Scientist: The target is a GCN5-related N-acetyltransferase from Pararhodospirillum photometricum.

Target sequence: MWPNPRQPRPNNMALCLHRTERAPAITLVPLEEAEVSARLAGPDDPLVPAVVLHAAHQRALAGVAWYWCAPCLFIALDDGSVLGCASFLDADAPENHSVELGYGILPAFQGRGVATQGVALMLARARLACPQVIVTARTAVSNHASARVLEKNGFRPWGRAHDPDDGDLIVWRTG

Starting binder: MSKLFKAFENEEDFEEFLLNLKEKFNFDPYFLYKLLAIVFKKEGAKKYLELLKRYFKKNYGLTEEDLR

Structure prediction before any mutation:
Amino acid sequence: MWPNPRQPRPNNMALCLHRTERAPAITLVPLEEAEVSARLAGPDDPLVPAVVLHAAHQRALAGVAWYWCAPCLFIALDDGSVLGCASFLDADAPENHSVELGYGILPAFQGRGVATQGVALMLARARLACPQVIVTARTAVSNHASARVLEKNGFRPWGRAHDPDDGDLIVWRTG
Amino acid sequence: MSKLFKAFENEEDFEEFLLNLKEKFNFDPYFLYKLLAIVFKKEGAKKYLELLKRYFKKNYGLTEEDLR
């Protein structure tokens, strides 16, 4: 019936993905608790900010399960480079079945789709452990790049400080 | 802990520290504020928590309620 029909062009899409330049594919590498402790005892790693490691350690000392404390590295699949990292931020409200997300991308890799992929992987990680979890994020209203990353990942504005004198944040939620 | 947080003896050293972090990782200001607040809530760090609150309120309009 269709020797030359418009099939959905999976061949063209596959060729584009395999042959054209695209954002680097990444994987998520959660750091083990012992590795965080070892890094904190050693010299600073310019690719993983010490504040992220310290915050993870302090949250674990406060009784947060390591799964939710672990700093997660964004790693390039092609060469193993560290491109950025993300963390869940859980103040003291796990009874709300929600976790807050934050991330950062090394300057050399900004604007390359890394953050969008990294946030997607963090969402998958959260939902793997807690399928009903609500993932939130907060951004300064001036941080348009992060707003775009969050929107691409299905976050929607949920609330904000409405008075500029009280704060300049957008609250984001999935779902 | 002390080796992460260079001598935060004054606001100028604190601002330099924050700028270096921002340049290295392009954190959203709120994410950086929240991470540092987690670290500074522990005993012995209250001085730095007050500097943190003052800096983020001055520069981003963020308040202590934004940490809740």

All structures and changes in binding here come from prediction, not measurement.

What does the binder substitution L62D do?

Colleague: It is computed to be favorable. Binder L62, in a loop, rests against target L169, whereas the aspartate has no lasting partner. The pose shifts: binder F25 gains target P46 and binder L35 gains target V52 and A55, while contacts with target T139 and E100 are lost. The benefit may come from this repositioning. L62D is kept in the reference, the best design so far.

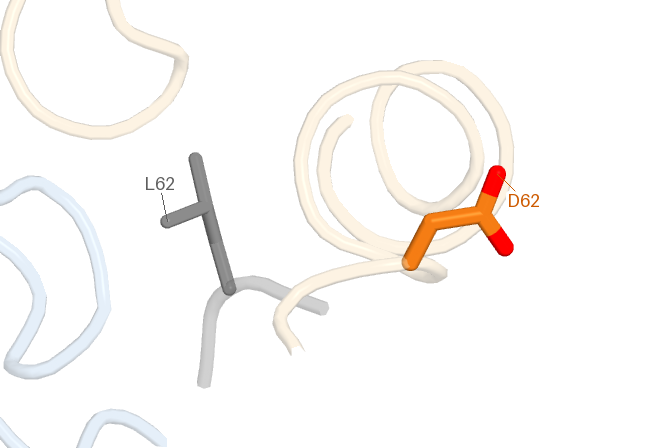
L62D, with the old binder laid onto the new pose, the old side chain gray and the new one orange; target residues, otherwise blue, are too distant to be drawn. These views use one predicted model apiece and draw its polar contacts as dashes; the discussion ignores those that don't recur across predictions.

Scientist: What about L21Y in helix 1, with D66E in a loop?

Colleague: The predicted effect is negative. Binder L21 only grazes target P49, while the tyrosine lies against target P49 and V51, and the pose shifts. Neither acid at binder position 66 holds a contact. These contacts do not explain the loss.

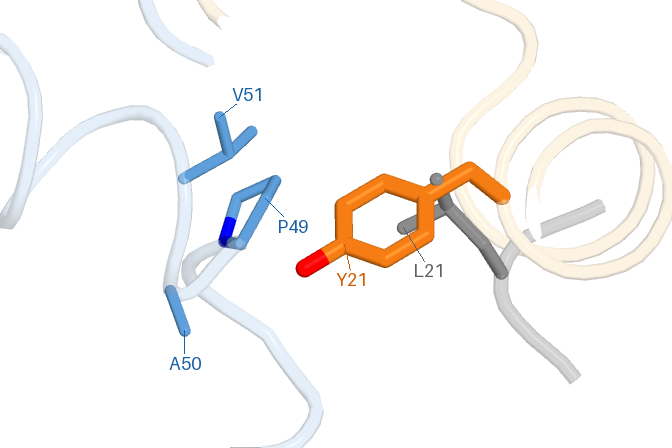
L21Y beside target P49, A50 and V51.

Scientist: And L21Y alone?

Colleague: That is computed to be unfavorable too. The tyrosine again meets target P49 and V51, and now hydrogen-bonds to the latter's backbone. Binder F25 loses target P46 but gains a backbone hydrogen bond with target I105. Extra hydrogen bonds evidently do not guarantee a better design.

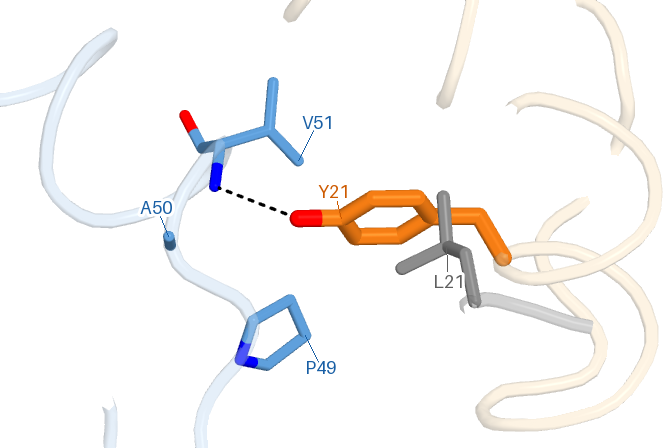
L21Y with target P49, A50 and V51.

Scientist: How does L32Y, in helix 2, fare?

Colleague: Its predicted effect is strongly negative. Binder L32 just brushes target V51, and with tyrosine the binder cannot be placed reliably. The larger, more polar side chain may not fit there, or may disturb the binder's own packing.

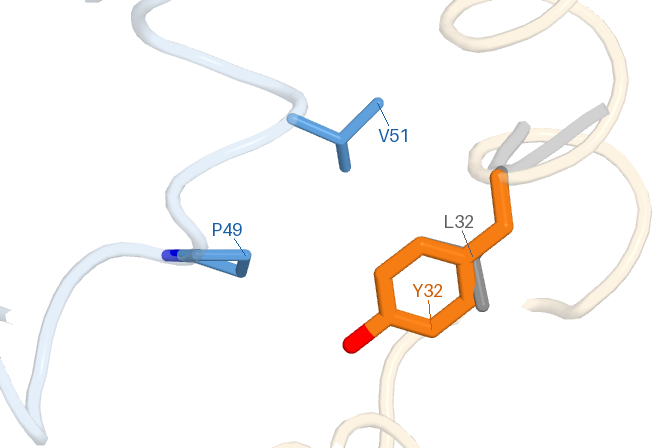
L32Y near target P49 and V51.

Scientist: Suppose helix 2 takes F31Q and I38Q together.

Colleague: The pair is computed to be highly unfavorable. Binder F31 lies on the target's strands at S87, L89, G102 and Y103, and binder I38 meets target A55, R59 and L89. With glutamines, no dependable pose emerges. Polar amides probably replace this hydrophobic packing poorly, though the trial does not separate them.

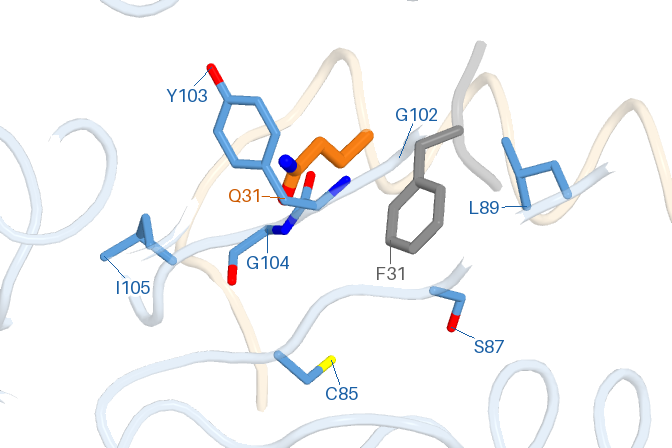
F31Q, laid onto the earlier design's pose, with target residues including S87, L89, G102 and Y103.

Scientist: What of F25L in helix 1 with Y60F in helix 3?

Colleague: The predicted effect is large and negative. Binder F25 spreads over the target loop from P46 to P49 and reaches target L106. Leucine keeps target P49 and L106, adding G104 and a backbone hydrogen bond with I105, but gives up the rest of that loop. Binder F60 skims target D168, where tyrosine had no steady contact. Reduced loop coverage is a plausible cause, but Y60F could contribute.

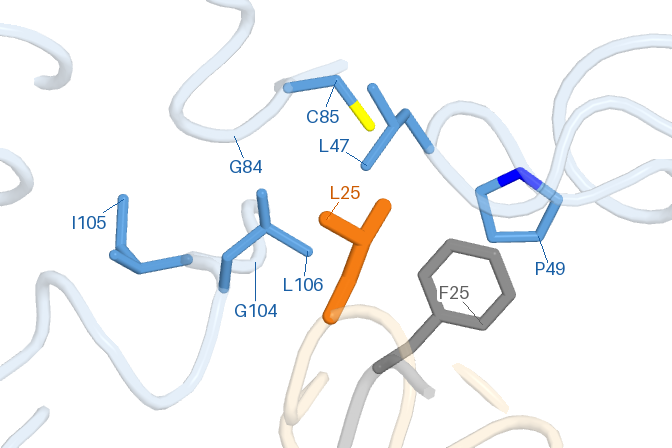
F25L among target residues including L47, P49, G104, I105 and L106.

Scientist: What happens with F31A?

Colleague: It is computed to be very unfavorable. Alanine removes the ring that covers target S87, L89, G102 and Y103, and the binder's placement becomes uncertain. As a single substitution, it suggests that this ring anchors the binder on the strands.

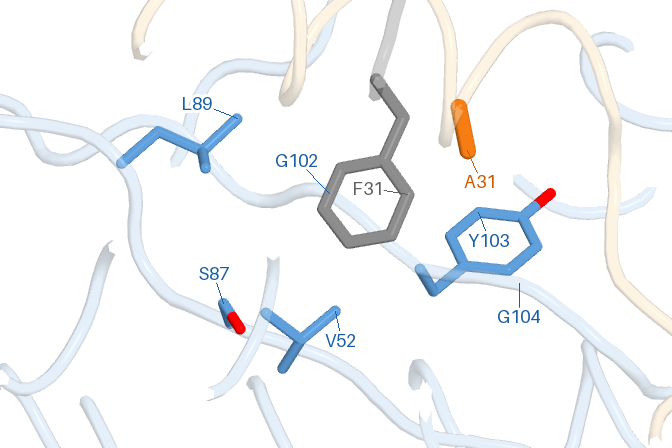
F31A, laid onto the earlier design's pose, with target V52, S87, L89, G102, Y103 and G104.

Scientist: And F5V, in the N-terminal loop, with L35I in helix 2?

Colleague: Together they have a strongly negative predicted effect. Binder F5 makes only glancing contact with target H54, while binder L35 nestles among target V51, V52, A55 and L89. The variant has no trustworthy pose. Isoleucine branches near the backbone and may suit that helical site less well, but losing F5 could also matter.

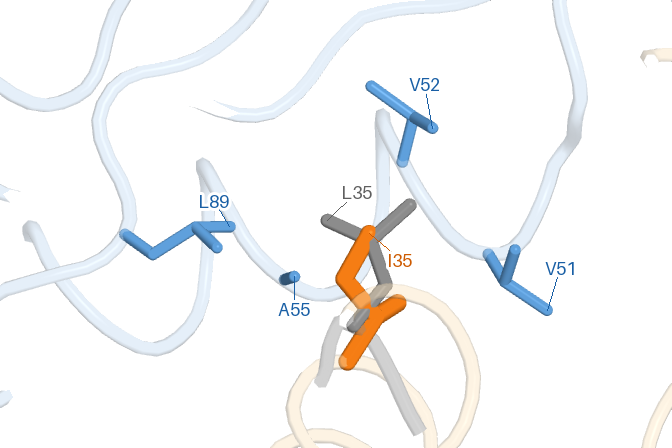
L35I with target V51, V52, A55 and L89.

Scientist: What do Y30D and F31N do in helix 2?

Colleague: They are computed to be highly unfavorable. Binder Y30 leans on target R138 and L169, beside the strand patch under binder F31. With both rings exchanged for short polar groups, no arrangement is convincing. That fits a need for bulk at position 31, but says little about Y30D alone.

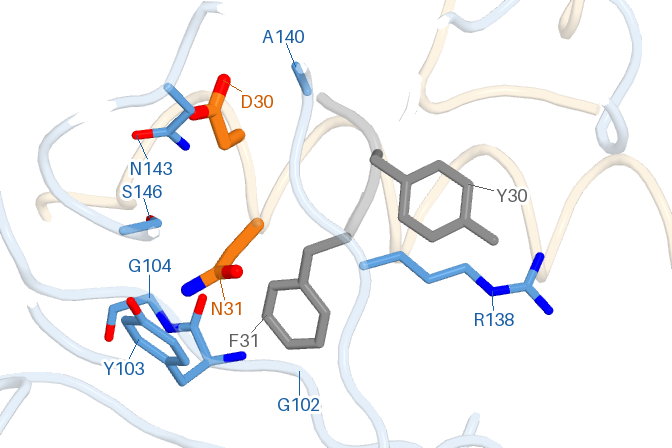
F31N and Y30D, laid onto the earlier design's pose, with target residues including G102, Y103, R138 and N143.

Scientist: How about L4F in the N-terminal loop, plus Y33F in helix 2?

Colleague: Here the predicted effect is negative. Binder L4 touches target V51 and H54, and phenylalanine adds target A50. Binder position 33 has no stable contact either way. Among other rearrangements, binder L35 loses target V52 and L89, which might outweigh the gains.

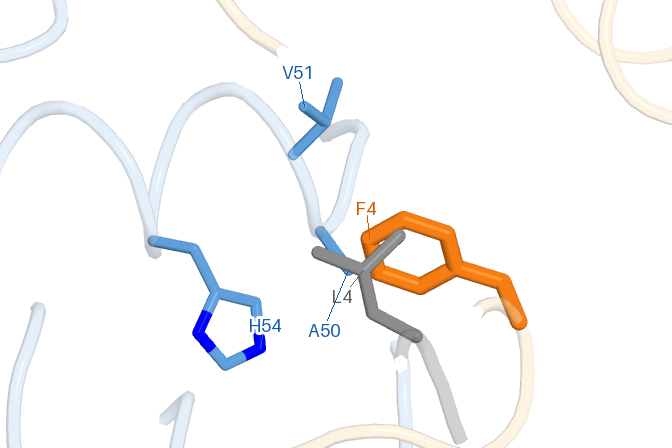
L4F beside target A50, V51 and H54.

Scientist: What does L35Y give?

Colleague: A strongly negative predicted effect. Leucine fits among target V51, V52, A55 and L89, all nonpolar, whereas tyrosine leaves the pose unresolved. A long ring ending in a hydroxyl is probably a poor match, and the trial containing L35I is also consistent with a site sensitive to shape.

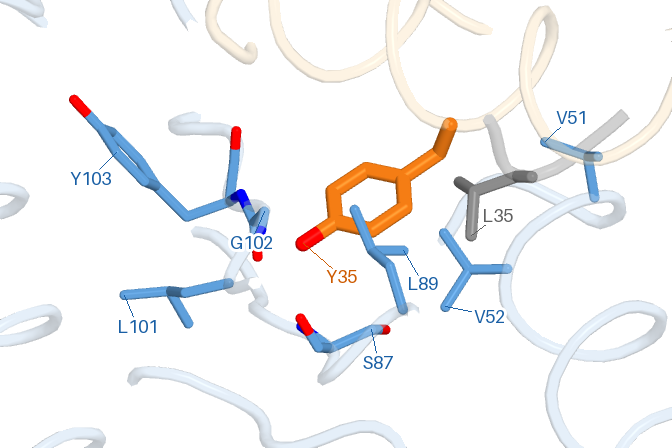
L35Y, laid onto the earlier design's pose, with target residues including V51, V52, S87 and L89.

Scientist: And L36F in helix 2, with D62F in the loop?

Colleague: This pair is computed to be highly favorable. Binder position 36 contacts target V51 before and after. Binder F62, unlike the aspartate, settles against target A140, D168 and L169. Nearby, binder D28, P29 and D66 gain target T139, A140 and L169 respectively, although binder K34 loses its salt bridge to target E100. The ring may cover this patch as neither leucine nor aspartate does, but neither substitution is isolated. Both enter the reference.

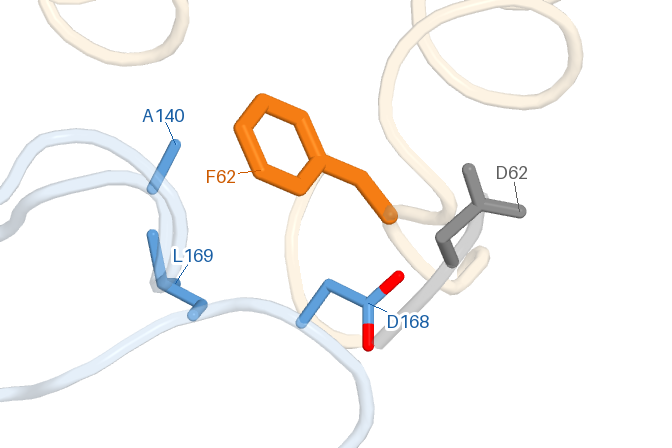
D62F, with the old binder laid onto the new pose, beside target A140, D168 and L169.

Scientist: What follows from K24I and F25G in helix 1?

Colleague: The predicted effect is strongly negative. Binder position 24 trades faint contact with target L106 and P107 for packing against P49. Glycine at binder position 25 abandons target L47, V48 and P49, and merely skirts I105, L106 and P107. As with F25L, the missing ring is a likely cause, though again it is not the only change.

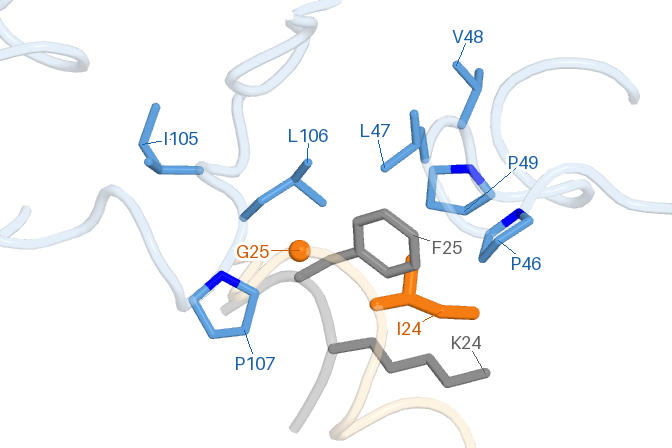
F25G and K24I with target P46 to P49 and I105 to P107.

Scientist: How do Y30I and E43T, both in helix 2, compare with the reference?

Colleague: Their predicted effect is about neutral, so neither is kept. Binder I30 still lies against target R138 and L169, without tyrosine's hydrogen bond to R138. Binder T43 loses glutamate's hydrogen bond to target Q58. Binder K34 gains a salt bridge to target E100 and a hydrogen bond to the target D90 backbone, but approaches the like charge of target R138. The lost bonds may be dispensable, or offset.

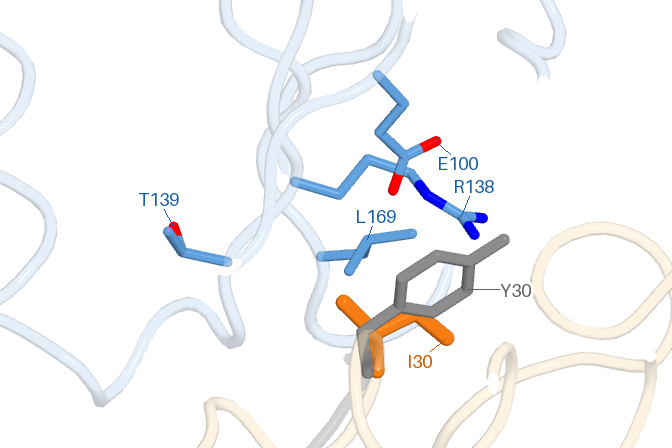
Y30I with target E100, R138, T139 and L169.

Scientist: What about F31Q by itself?

Colleague: It is computed to be very unfavorable. Without the ring over target S87, L89, G102 and Y103, the binder again finds no reliable position, even with its I38 intact. Glutamine is longer than alanine, yet apparently cannot replace a flat, nonpolar face either.

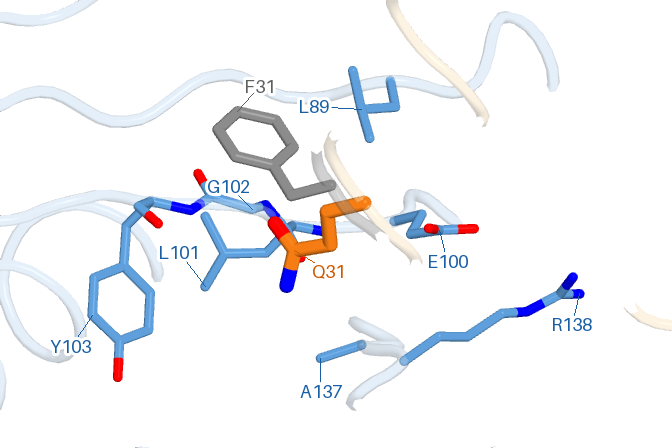
F31Q, laid onto the earlier design's pose, with target residues including L89, E100, G102 and Y103.

Scientist: And L21Y with N26G, in the loop after helix 1?

Colleague: The predicted effect is positive, and both are carried forward. Where binder L21 only grazes target P49 and V51, tyrosine presses against them and hydrogen-bonds to the backbone of target A50 and V51. Binder G26 gives up asparagine's hydrogen bond to target Q110, lightly touching it and target Y103 to I105. Since L21Y alone is unfavorable on an earlier reference, context seems to matter. Glycine's flexibility may help the tyrosine settle, but N26G could help independently, or the intervening substitutions could play a part.

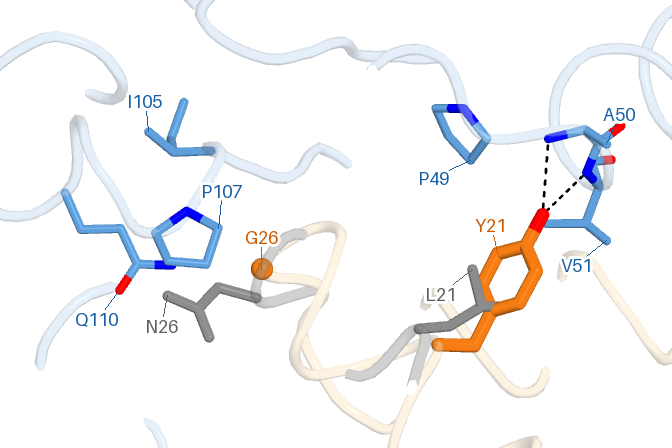
N26G and L21Y with target P49, A50, V51, I105, P107 and Q110.

Scientist: Which design is best overall?

Colleague: The one carrying L21Y, N26G, L36F and L62F, the last reached through aspartate. Against the start, its predicted effect is strongly positive, and its modelled interface is confident.

Final binder: MSKLFKAFENEEDFEEFLLNYKEKFGFDPYFLYKLFAIVFKKEGAKKYLELLKRYFKKNYGFTEEDLR

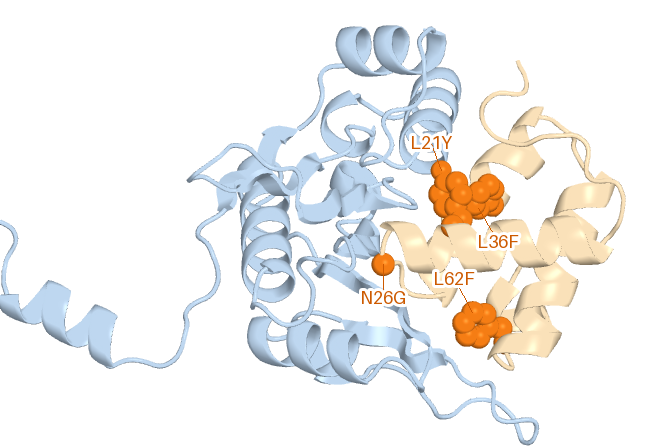
The final complex, with the target pale blue, the binder pale orange and side chains that differ from the start as orange spheres.

Scientist: So what does this target want from a binder?

Colleague: The predictions favor well-fitted hydrophobic side chains. The clearest cases are binder F31 on the target's strands and binder L35 beside target V51 and V52. Paired substitutions also support binder F25 along target L47 to P49, and binder F62 against target A140, D168 and L169, together with binder F36. Binder D28 hydrogen-bonds to target A140 and N143 in both the starting and final designs, but its importance is untested. Binder position 30 appears to accept tyrosine or isoleucine, and Y21 is favored only in the design that also has G26, F36 and F62.

The predictions argue against small or polar residues at binder position 31, tyrosine at 32 or 35, and probably removing the ring at 25. They favor preserving that central packing over simply adding contacts or hydrogen bonds.